Designing a minibinder against a SiaC family regulatory phosphoprotein

The surface covered by this binder is a sheet of strands on the SiaC family regulatory phosphoprotein from Marinoscillum sp. Tyrosines and aliphatic side chains lie among lysines and arginines there, with an acidic loop alongside.

Target sequence: MTTFTTSAPVTPTSAPAEKLILRYVADADMIAAKGRSTGLEVLPAYSQLIEKASKHFEHSNKLNCYFHFSVINASTTKLLFNLFSMLTKETRKGNQVTIYWVVEQDDEDLIDVGLDFKNALNLDFRITIK

Starting minibinder, 87 residues: MSVEELLRILDEMEKRLESFKGSEETKEELRRYIEFAKRLLRKHGGSKPVFSVIKLINRFLRRENGDESDEFKALLFEAILIVIKNQ

A model of the two together, with the target as the first chain:
Amino acid sequence: MTTFTTSAPVTPTSAPAEKLILRYVADADMIAAKGRSTGLEVLPAYSQLIEKASKHFEHSNKLNCYFHFSVINASTTKLLFNLFSMLTKETRKGNQVTIYWVVEQDDEDLIDVGLDFKNALNLDFRITIK
Amino acid sequence: MSVEELLRILDEMEKRLESFKGSEETKEELRRYIEFAKRLLRKHGGSKPVFSVIKLINRFLRRENGDESDEFKALLFEAILIVIKNQ
């Protein structure tokens, strides 16, 4: 009697990834995101971040946004577009917004994503190669 | 708290002051703040006193209107993130 075993689904993803750090720091006029942003579980955190960034301008006319991702997916890109679109509206009101998009030299995909945002948006968008 | 990582960032911030476009007086004040932060970190290892000095640097730069390099600013924000993450 022959027994058939179905192959387990495979492929572990790459080596352990950097956890996402996502912070709003009011007294530094700062938003920061660093690490791997790929799970659906991050949606509430980005929604809270967008809300906090919007309310920030009730108390300050300046916001610096620091991004140093190792991996992002399409969902994160969509959330970032929503954030950047809201920030663009803030600049039209006269608020100062600067985006620091920090990428590793060998990360052509994230360099390209940064260039896409820079070209699509009317923001002070600064790409820094680390 | 990653003391070694924060010291490395503070050292790199100090190096990036060579590209500072503002006055020598402002550059020297920033250098003094960075050195003070490193002393506090080495001596006490605590993030709260160091964060206070990093916040002073950030407030000082808000007044100086962009004389620092983009690289210096990115390092400053990473330092803030490390301190906040470990509180």
């Amino acid at each position: 009697m022959t027994t058939f075993t179905t192959s387990a689904p495979v492929t572990p993803t790459s080596a352990p990834a950097e956890k996402l750090i996502l912070r709003y720091v009011a007294d530094a006029d700062m938003i920061a995101a660093k690490g791997r942003s790929t799970g659906l579980e991050v949606l509430p955190a980005y929604s809270q971040l967008i809300e906090k960034a919007s309310k920030h301008f009730e108390h300050s006319n300046k916001l610096n946004c620091y991004f140093h991702f190792s991996v992002i997916n399409a969902s994160t890109t969509k959330l970032l577009f929503n954030l950047f679109s809201m920030l663009t509206k803030e600049t039209r009101k006269g608020n100062q917004v600067t985006i620091y998009w920090v990428v590793e030299q060998d990360d052509e995909d994230l360099i390209d994503v940064g260039l896409d945002f820079k070209n699509a948006l009317n923001l002070d968008f600064r790409i820094t190669i680390k | 708290m990653s003391v070694e990582e924060l010291l490395r960032i503070l050292d790199e911030m100090e190096k990036r002051l060579e590209s500072f476009k503002g006055s020598e007086e402002t550059k020297e004040e920033l250098r003094r703040y960075i050195e003070f932060a490193k002393r506090l970190l080495r001596k006490h290892g605590g993030s709260k006193p160091v964060f206070s000095v990093i916040k002073l640097i950030n407030r000082f730069l808000r007044r100086e209107n962009g004389d620092e390099s983009d690289e210096f600013k990115a390092l400053l924000f990473e330092a803030i993130l490390i301190v906040i993450k470990n509180q």

All structures and outcomes here were computed predictions, with no experimental check.

At the start, binder helix 4 lay against the sheet, while helix 3 and the following loop reached target residues D27 to D29. Each step mutated the baseline, meaning the best design so far, and was compared with it.

Step 1. The mutation was L7M, and the predicted verdict was neutral for binding. Neither side chain at this helix 1 position kept contact with the target, and the baseline retained leucine.

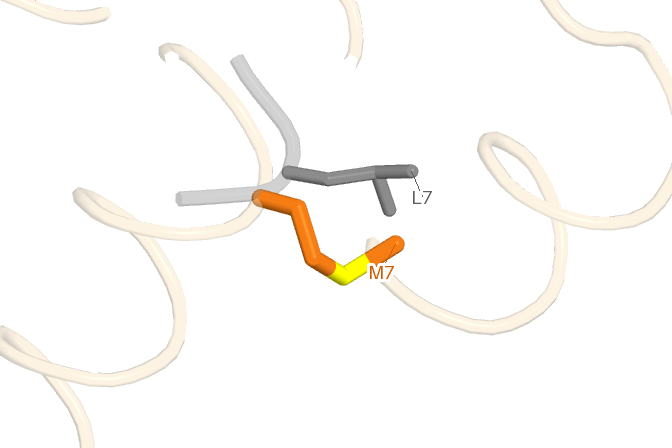
L7M, with the old side chain gray and the new one orange; target residues, otherwise blue, are too distant to appear. Dashes in these pictures mark polar contacts in a single prediction; the text goes by what most predictions agree on, which may be fewer bonds.

Step 2. For the D70E/E71R variant, predicted affinity declined. In helix 4, D70 had rested against target Y100 and formed a salt bridge with target R126, while E71 only grazed target T128. The variant could not be placed reliably, leaving no new contacts to explain the decline or separate the mutations. Both were dropped.

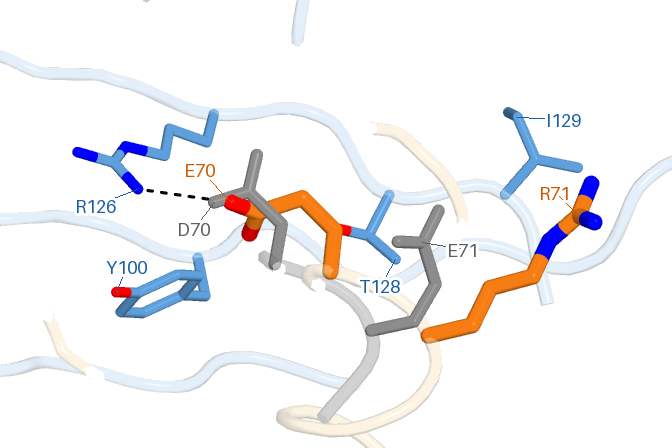
D70E and E71R with target Y100, R126, T128 and I129.

Step 3. The E71K variant showed essentially unchanged binding in the prediction. Lysine only brushed target T128 and I129, suggesting a position peripheral enough to tolerate charge reversal. Some contacts shifted elsewhere, and the baseline stood.

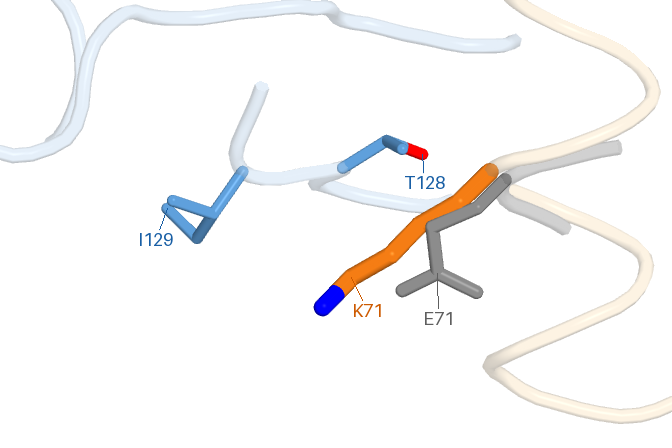
E71K beside target T128 and I129.

Step 4. R62K was predicted to be neutral for binding and was not kept. Lysine in this binder loop preserved arginine's salt bridge to target D29, so one positive side chain apparently stood in for the other.

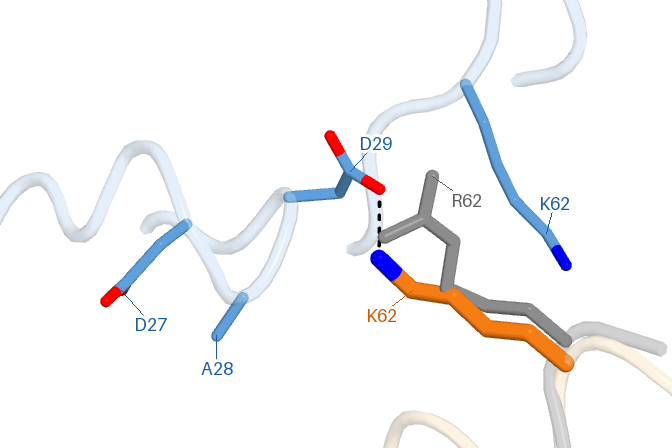
Binder R62K with target D27, A28, D29 and K62.

Step 5. For the A74V variant, computed affinity improved. Alanine in helix 4 had scarcely reached target Y66 and V102, whereas valine nestled against target Y100, V102 and T128. Its extra methyl groups probably filled spare room over this largely nonpolar patch, outweighing a lost salt bridge between binder E78 and target K34. A74V joined the baseline.

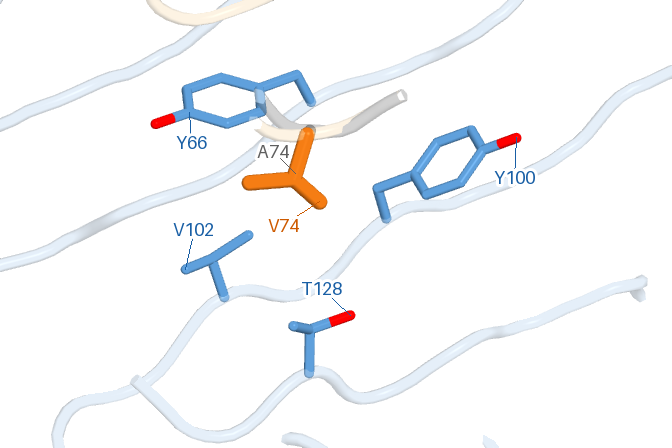
A74V among target Y66, Y100, V102 and T128.

Step 6. The R59K variant showed about the same predicted binding. Neither residue engaged the target steadily from this spot in helix 3, and the baseline stayed put.

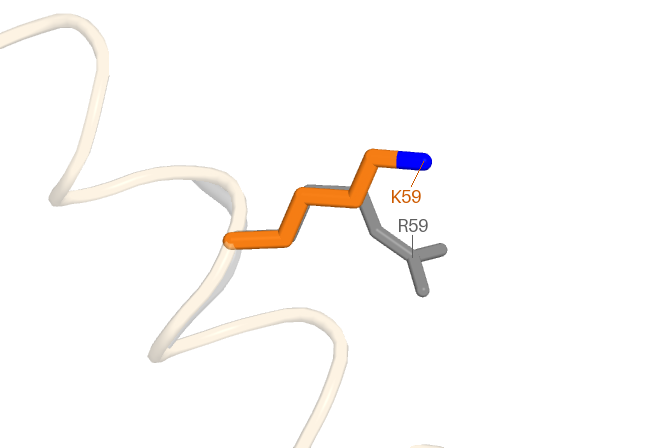
R59K, with no target residue near enough to draw.

Step 7. The mutation K73L was modelled as destabilizing for binding and was discarded. Both side chains leaned on target Y100 from helix 4, although binder V74 lost touch with target T128 in the variant. That small difference did not clearly explain the result.

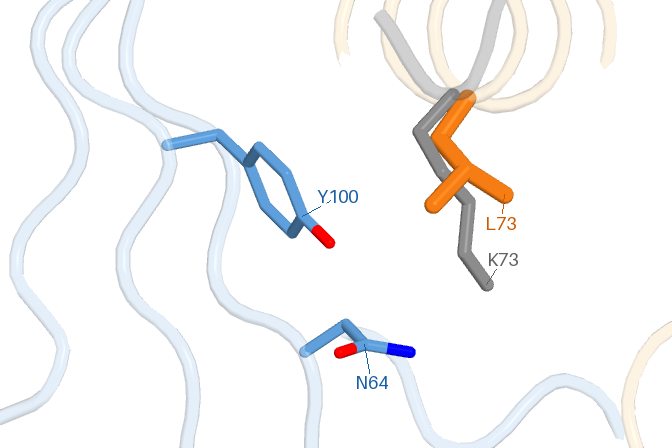
K73L near target N64 and Y100.

Step 8. With N58K, predicted affinity fell. Asparagine in helix 3 had hydrogen-bonded to the backbone of target A28. Lysine instead paired with target D27, and binder V74 came away from target Y100. The short, directional backbone bond may have positioned the binder better than a flexible salt bridge could, and N58 stayed.

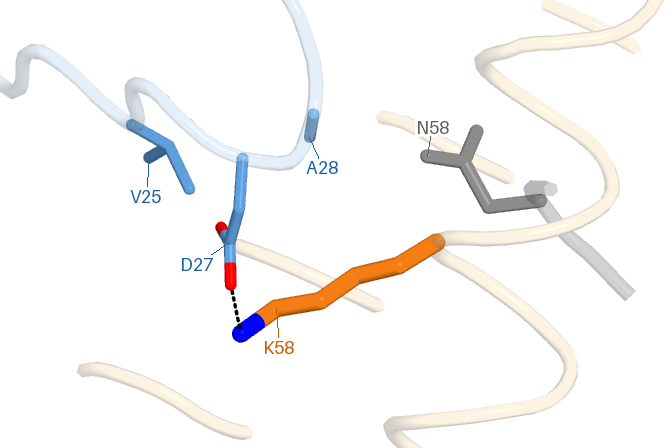
N58K with target V25, D27 and A28, the old binder overlaid on the new pose.

Step 9. The R62Y/F77Y variant showed poorer predicted binding. In the binder loop, Y62 gave up the salt bridge to target D29 and hydrogen-bonded to target N61. In helix 4, Y77 kept phenylalanine's contacts with target M30, N64, Y66 and Y100 and added a hydrogen bond to N64. Burying a hydroxyl can cost more than its new bond repays, but either mutation could have been responsible. Neither was kept.

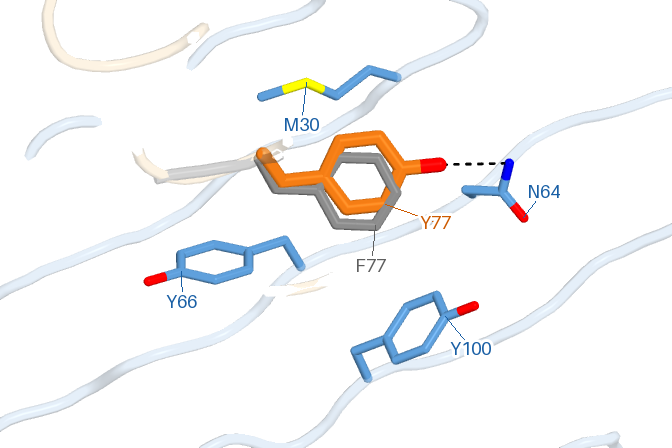
F77Y against target M30, N64, Y66 and Y100.

Step 10. For L81Q, the computed verdict was strongly destabilizing. Leucine in helix 4 had fitted among target R23, M30, A32, K34 and Y66, and the glutamine variant had no dependable bound arrangement. A polar amide was probably a poor match for nonpolar side chains and the hydrocarbon stems of arginine and lysine. L81 remained.

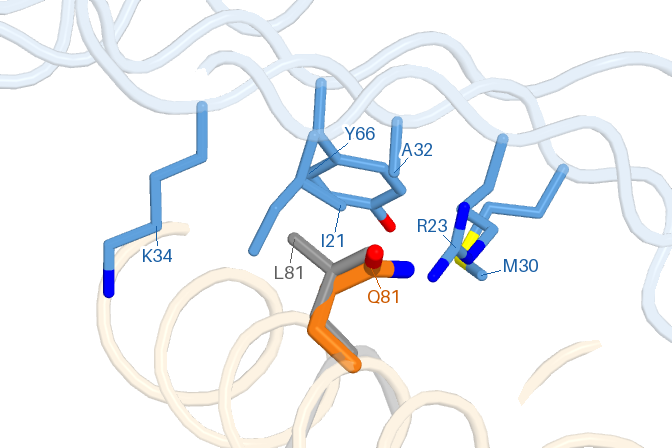
L81Q with target I21, R23, M30, A32, K34 and Y66.

Step 11. For the I54L/R62S variant, predicted affinity rose. Position 54 in helix 3 had no lasting target contact before or after. In the loop, serine traded arginine's salt bridge with target D29 for a hydrogen bond to target K62. Removing a positive charge beside that lysine may have helped, although tyrosine had also removed it in the unsuccessful pair of step 9. Neither mutation was tested alone, and both entered the baseline.

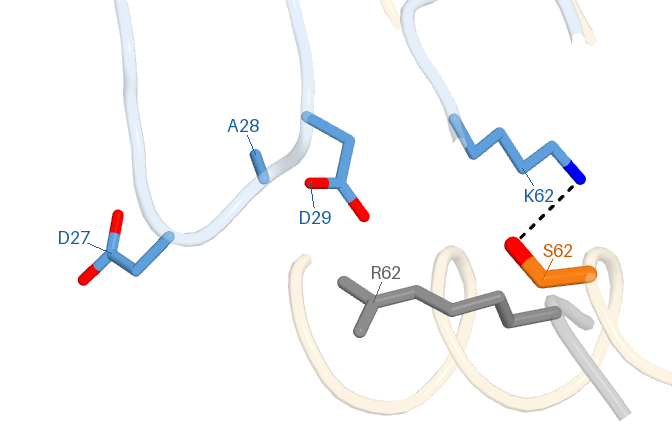
Binder R62S near target D27, A28, D29 and K62.

Step 12. The D70T variant showed better modelled binding. Threonine stayed against target Y100 and R126, replacing the salt bridge to R126 with a hydrogen bond. Binder loop residues N65 and G66 also gained backbone hydrogen bonds with that arginine. The compact, neutral side chain plausibly let the loop settle around it, offsetting some lost packing at binder S62 and V74. D70T was carried forward.

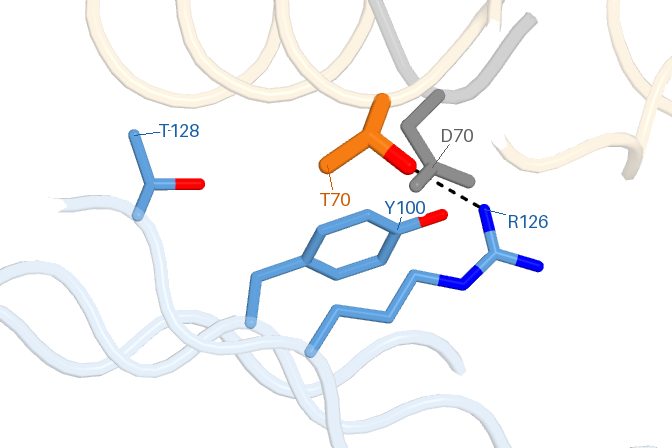
D70T with target Y100, R126 and T128.

Step 13. R32Y and K85E together were predicted to be neutral for binding. Position 32 in helix 2 stayed out of the interface. At the end of helix 4, glutamate still touched target I21 and formed a salt bridge with target R23 in place of a backbone hydrogen bond, while binder L81 lost contact with target Y66. These changes may have cancelled out, and the pair was not adopted.

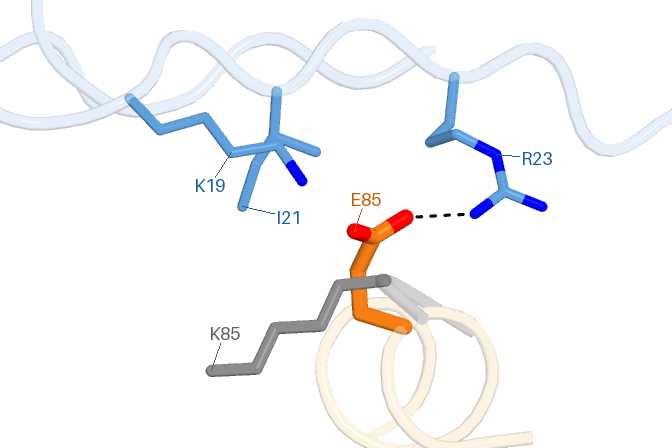
K85E beside target K19, I21 and R23.

Step 14. For the R8S/V74Y/F77L/K85W variant, predicted affinity dropped sharply. Position 8 in helix 1 made no stable contact either way. Binder Y74 reached target Y66 and T128 as well as valine's partners, L77 kept phenylalanine's neighbours, and W85 lay against target I21 and R23. However, the binder loop lost its backbone bonds with target R126. Added bulk or the missing ring at 77 may have disturbed the fit, but no single cause was isolated. The baseline was unchanged.

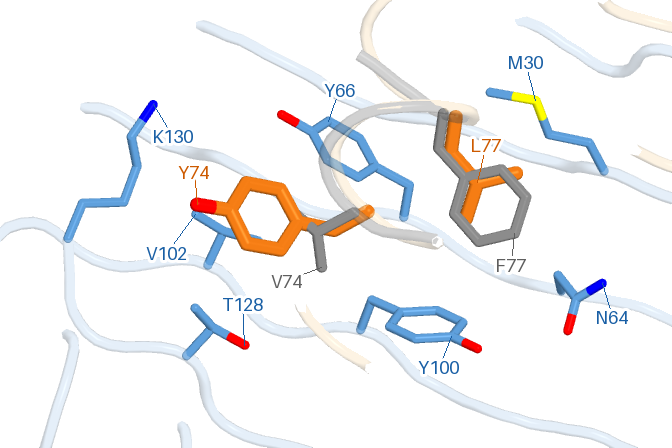
V74Y and F77L with target M30, N64, Y66, Y100, V102, T128 and K130.

Step 15. The F77W variant showed much poorer computed binding and was rejected. Tryptophan still met target M30, N64 and Y66 but no longer Y100, and binder T70, V74 and L81 lost packing against target R126, Y100 and I21, respectively. Losses spread along helix 4 suggested that the larger ring kept it from seating properly.

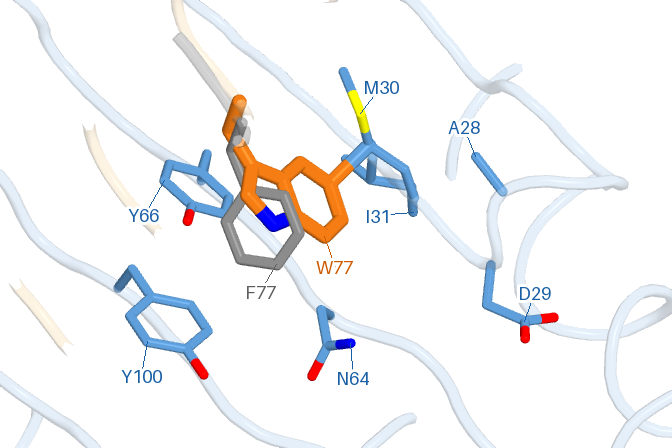
F77W amid target residues including M30, N64, Y66 and Y100.

Step 16. The mutations were L56A, R59K, R63N and K85E, and the predicted verdict was stabilizing for binding. Positions 56 and 59 in helix 3 remained without steady contacts, while N63 in the loop now just reached target K62. E85 again paired with target R23, and binder L81 again lost target Y66. Since R59K alone and K85E with R32Y had been neutral, the gain may have involved L56A, R63N or the combination, but the contacts did not settle it. All four were kept.

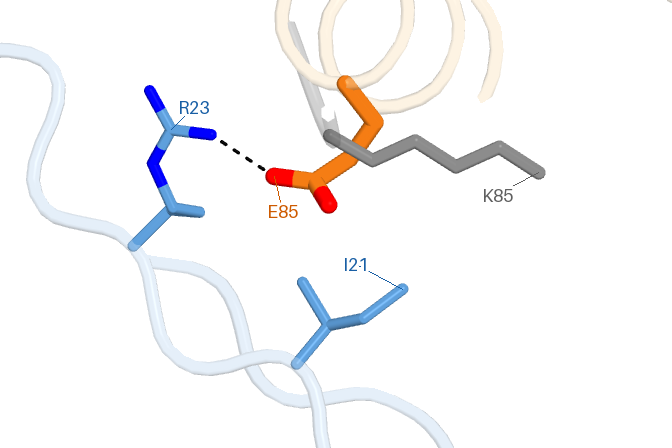
K85E with target I21 and R23.

Step 17. For the I34V/K55V variant, predicted affinity held steady. Position 34 in helix 2 was outside the interface. In helix 3, valine still touched target D27 but gave up lysine's salt bridge to it, hinting that this charge pair contributed little. The baseline was retained.

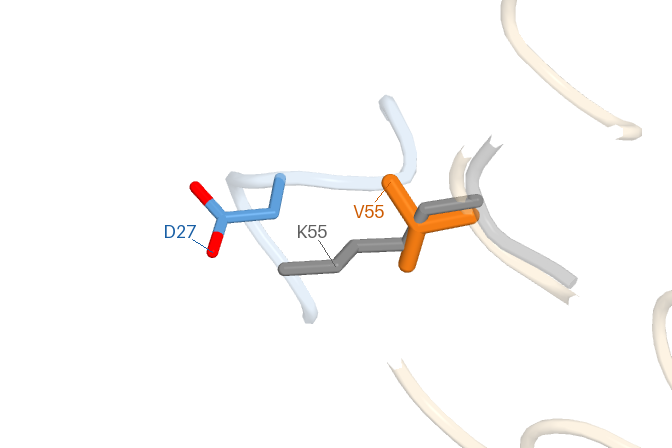
K55V next to target D27.

The best design came from step 16 and was predicted to bind far better than the start. It carried I54L, L56A, R59K, R62S, R63N, D70T, A74V and K85E.

Final sequence: MSVEELLRILDEMEKRLESFKGSEETKEELRRYIEFAKRLLRKHGGSKPVFSVLKAINKFLSNENGDESTEFKVLLFEAILIVIENQ

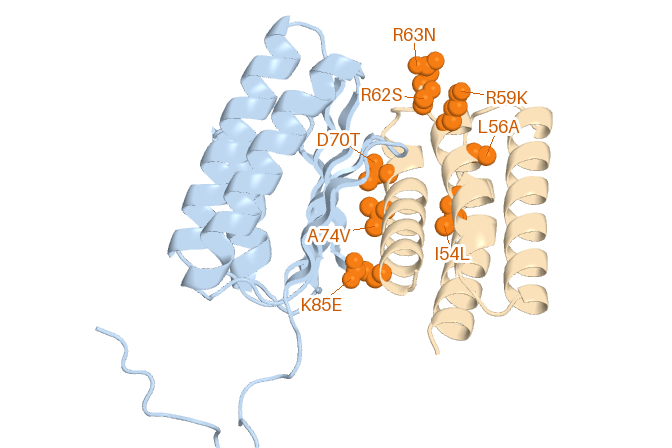
The final complex, with the target pale blue, the binder pale orange and side chains that differ from the start as orange spheres.

Overall, the predictions favored a closely fitted nonpolar face on binder helix 4: valine at 74 against target Y100 and V102, phenylalanine at 77 among target M30, N64, Y66 and Y100, and leucine at 81 over target I21, R23, A32 and K34. Around that core they favored small, neutral hydrogen-bonding residues, namely N58 at the backbone of target A28, T70 at target R126 and, less certainly, S62 at target K62. Glutamate at 85 was compatible with target R23, though never shown to help alone.

The clearest things to avoid in these models were tryptophan at 77 and a polar glutamine at 81, followed by lysine at 58 and leucine at 73. Combinations that replaced F77 also fared worse, and an added salt bridge was no guarantee of better predicted binding.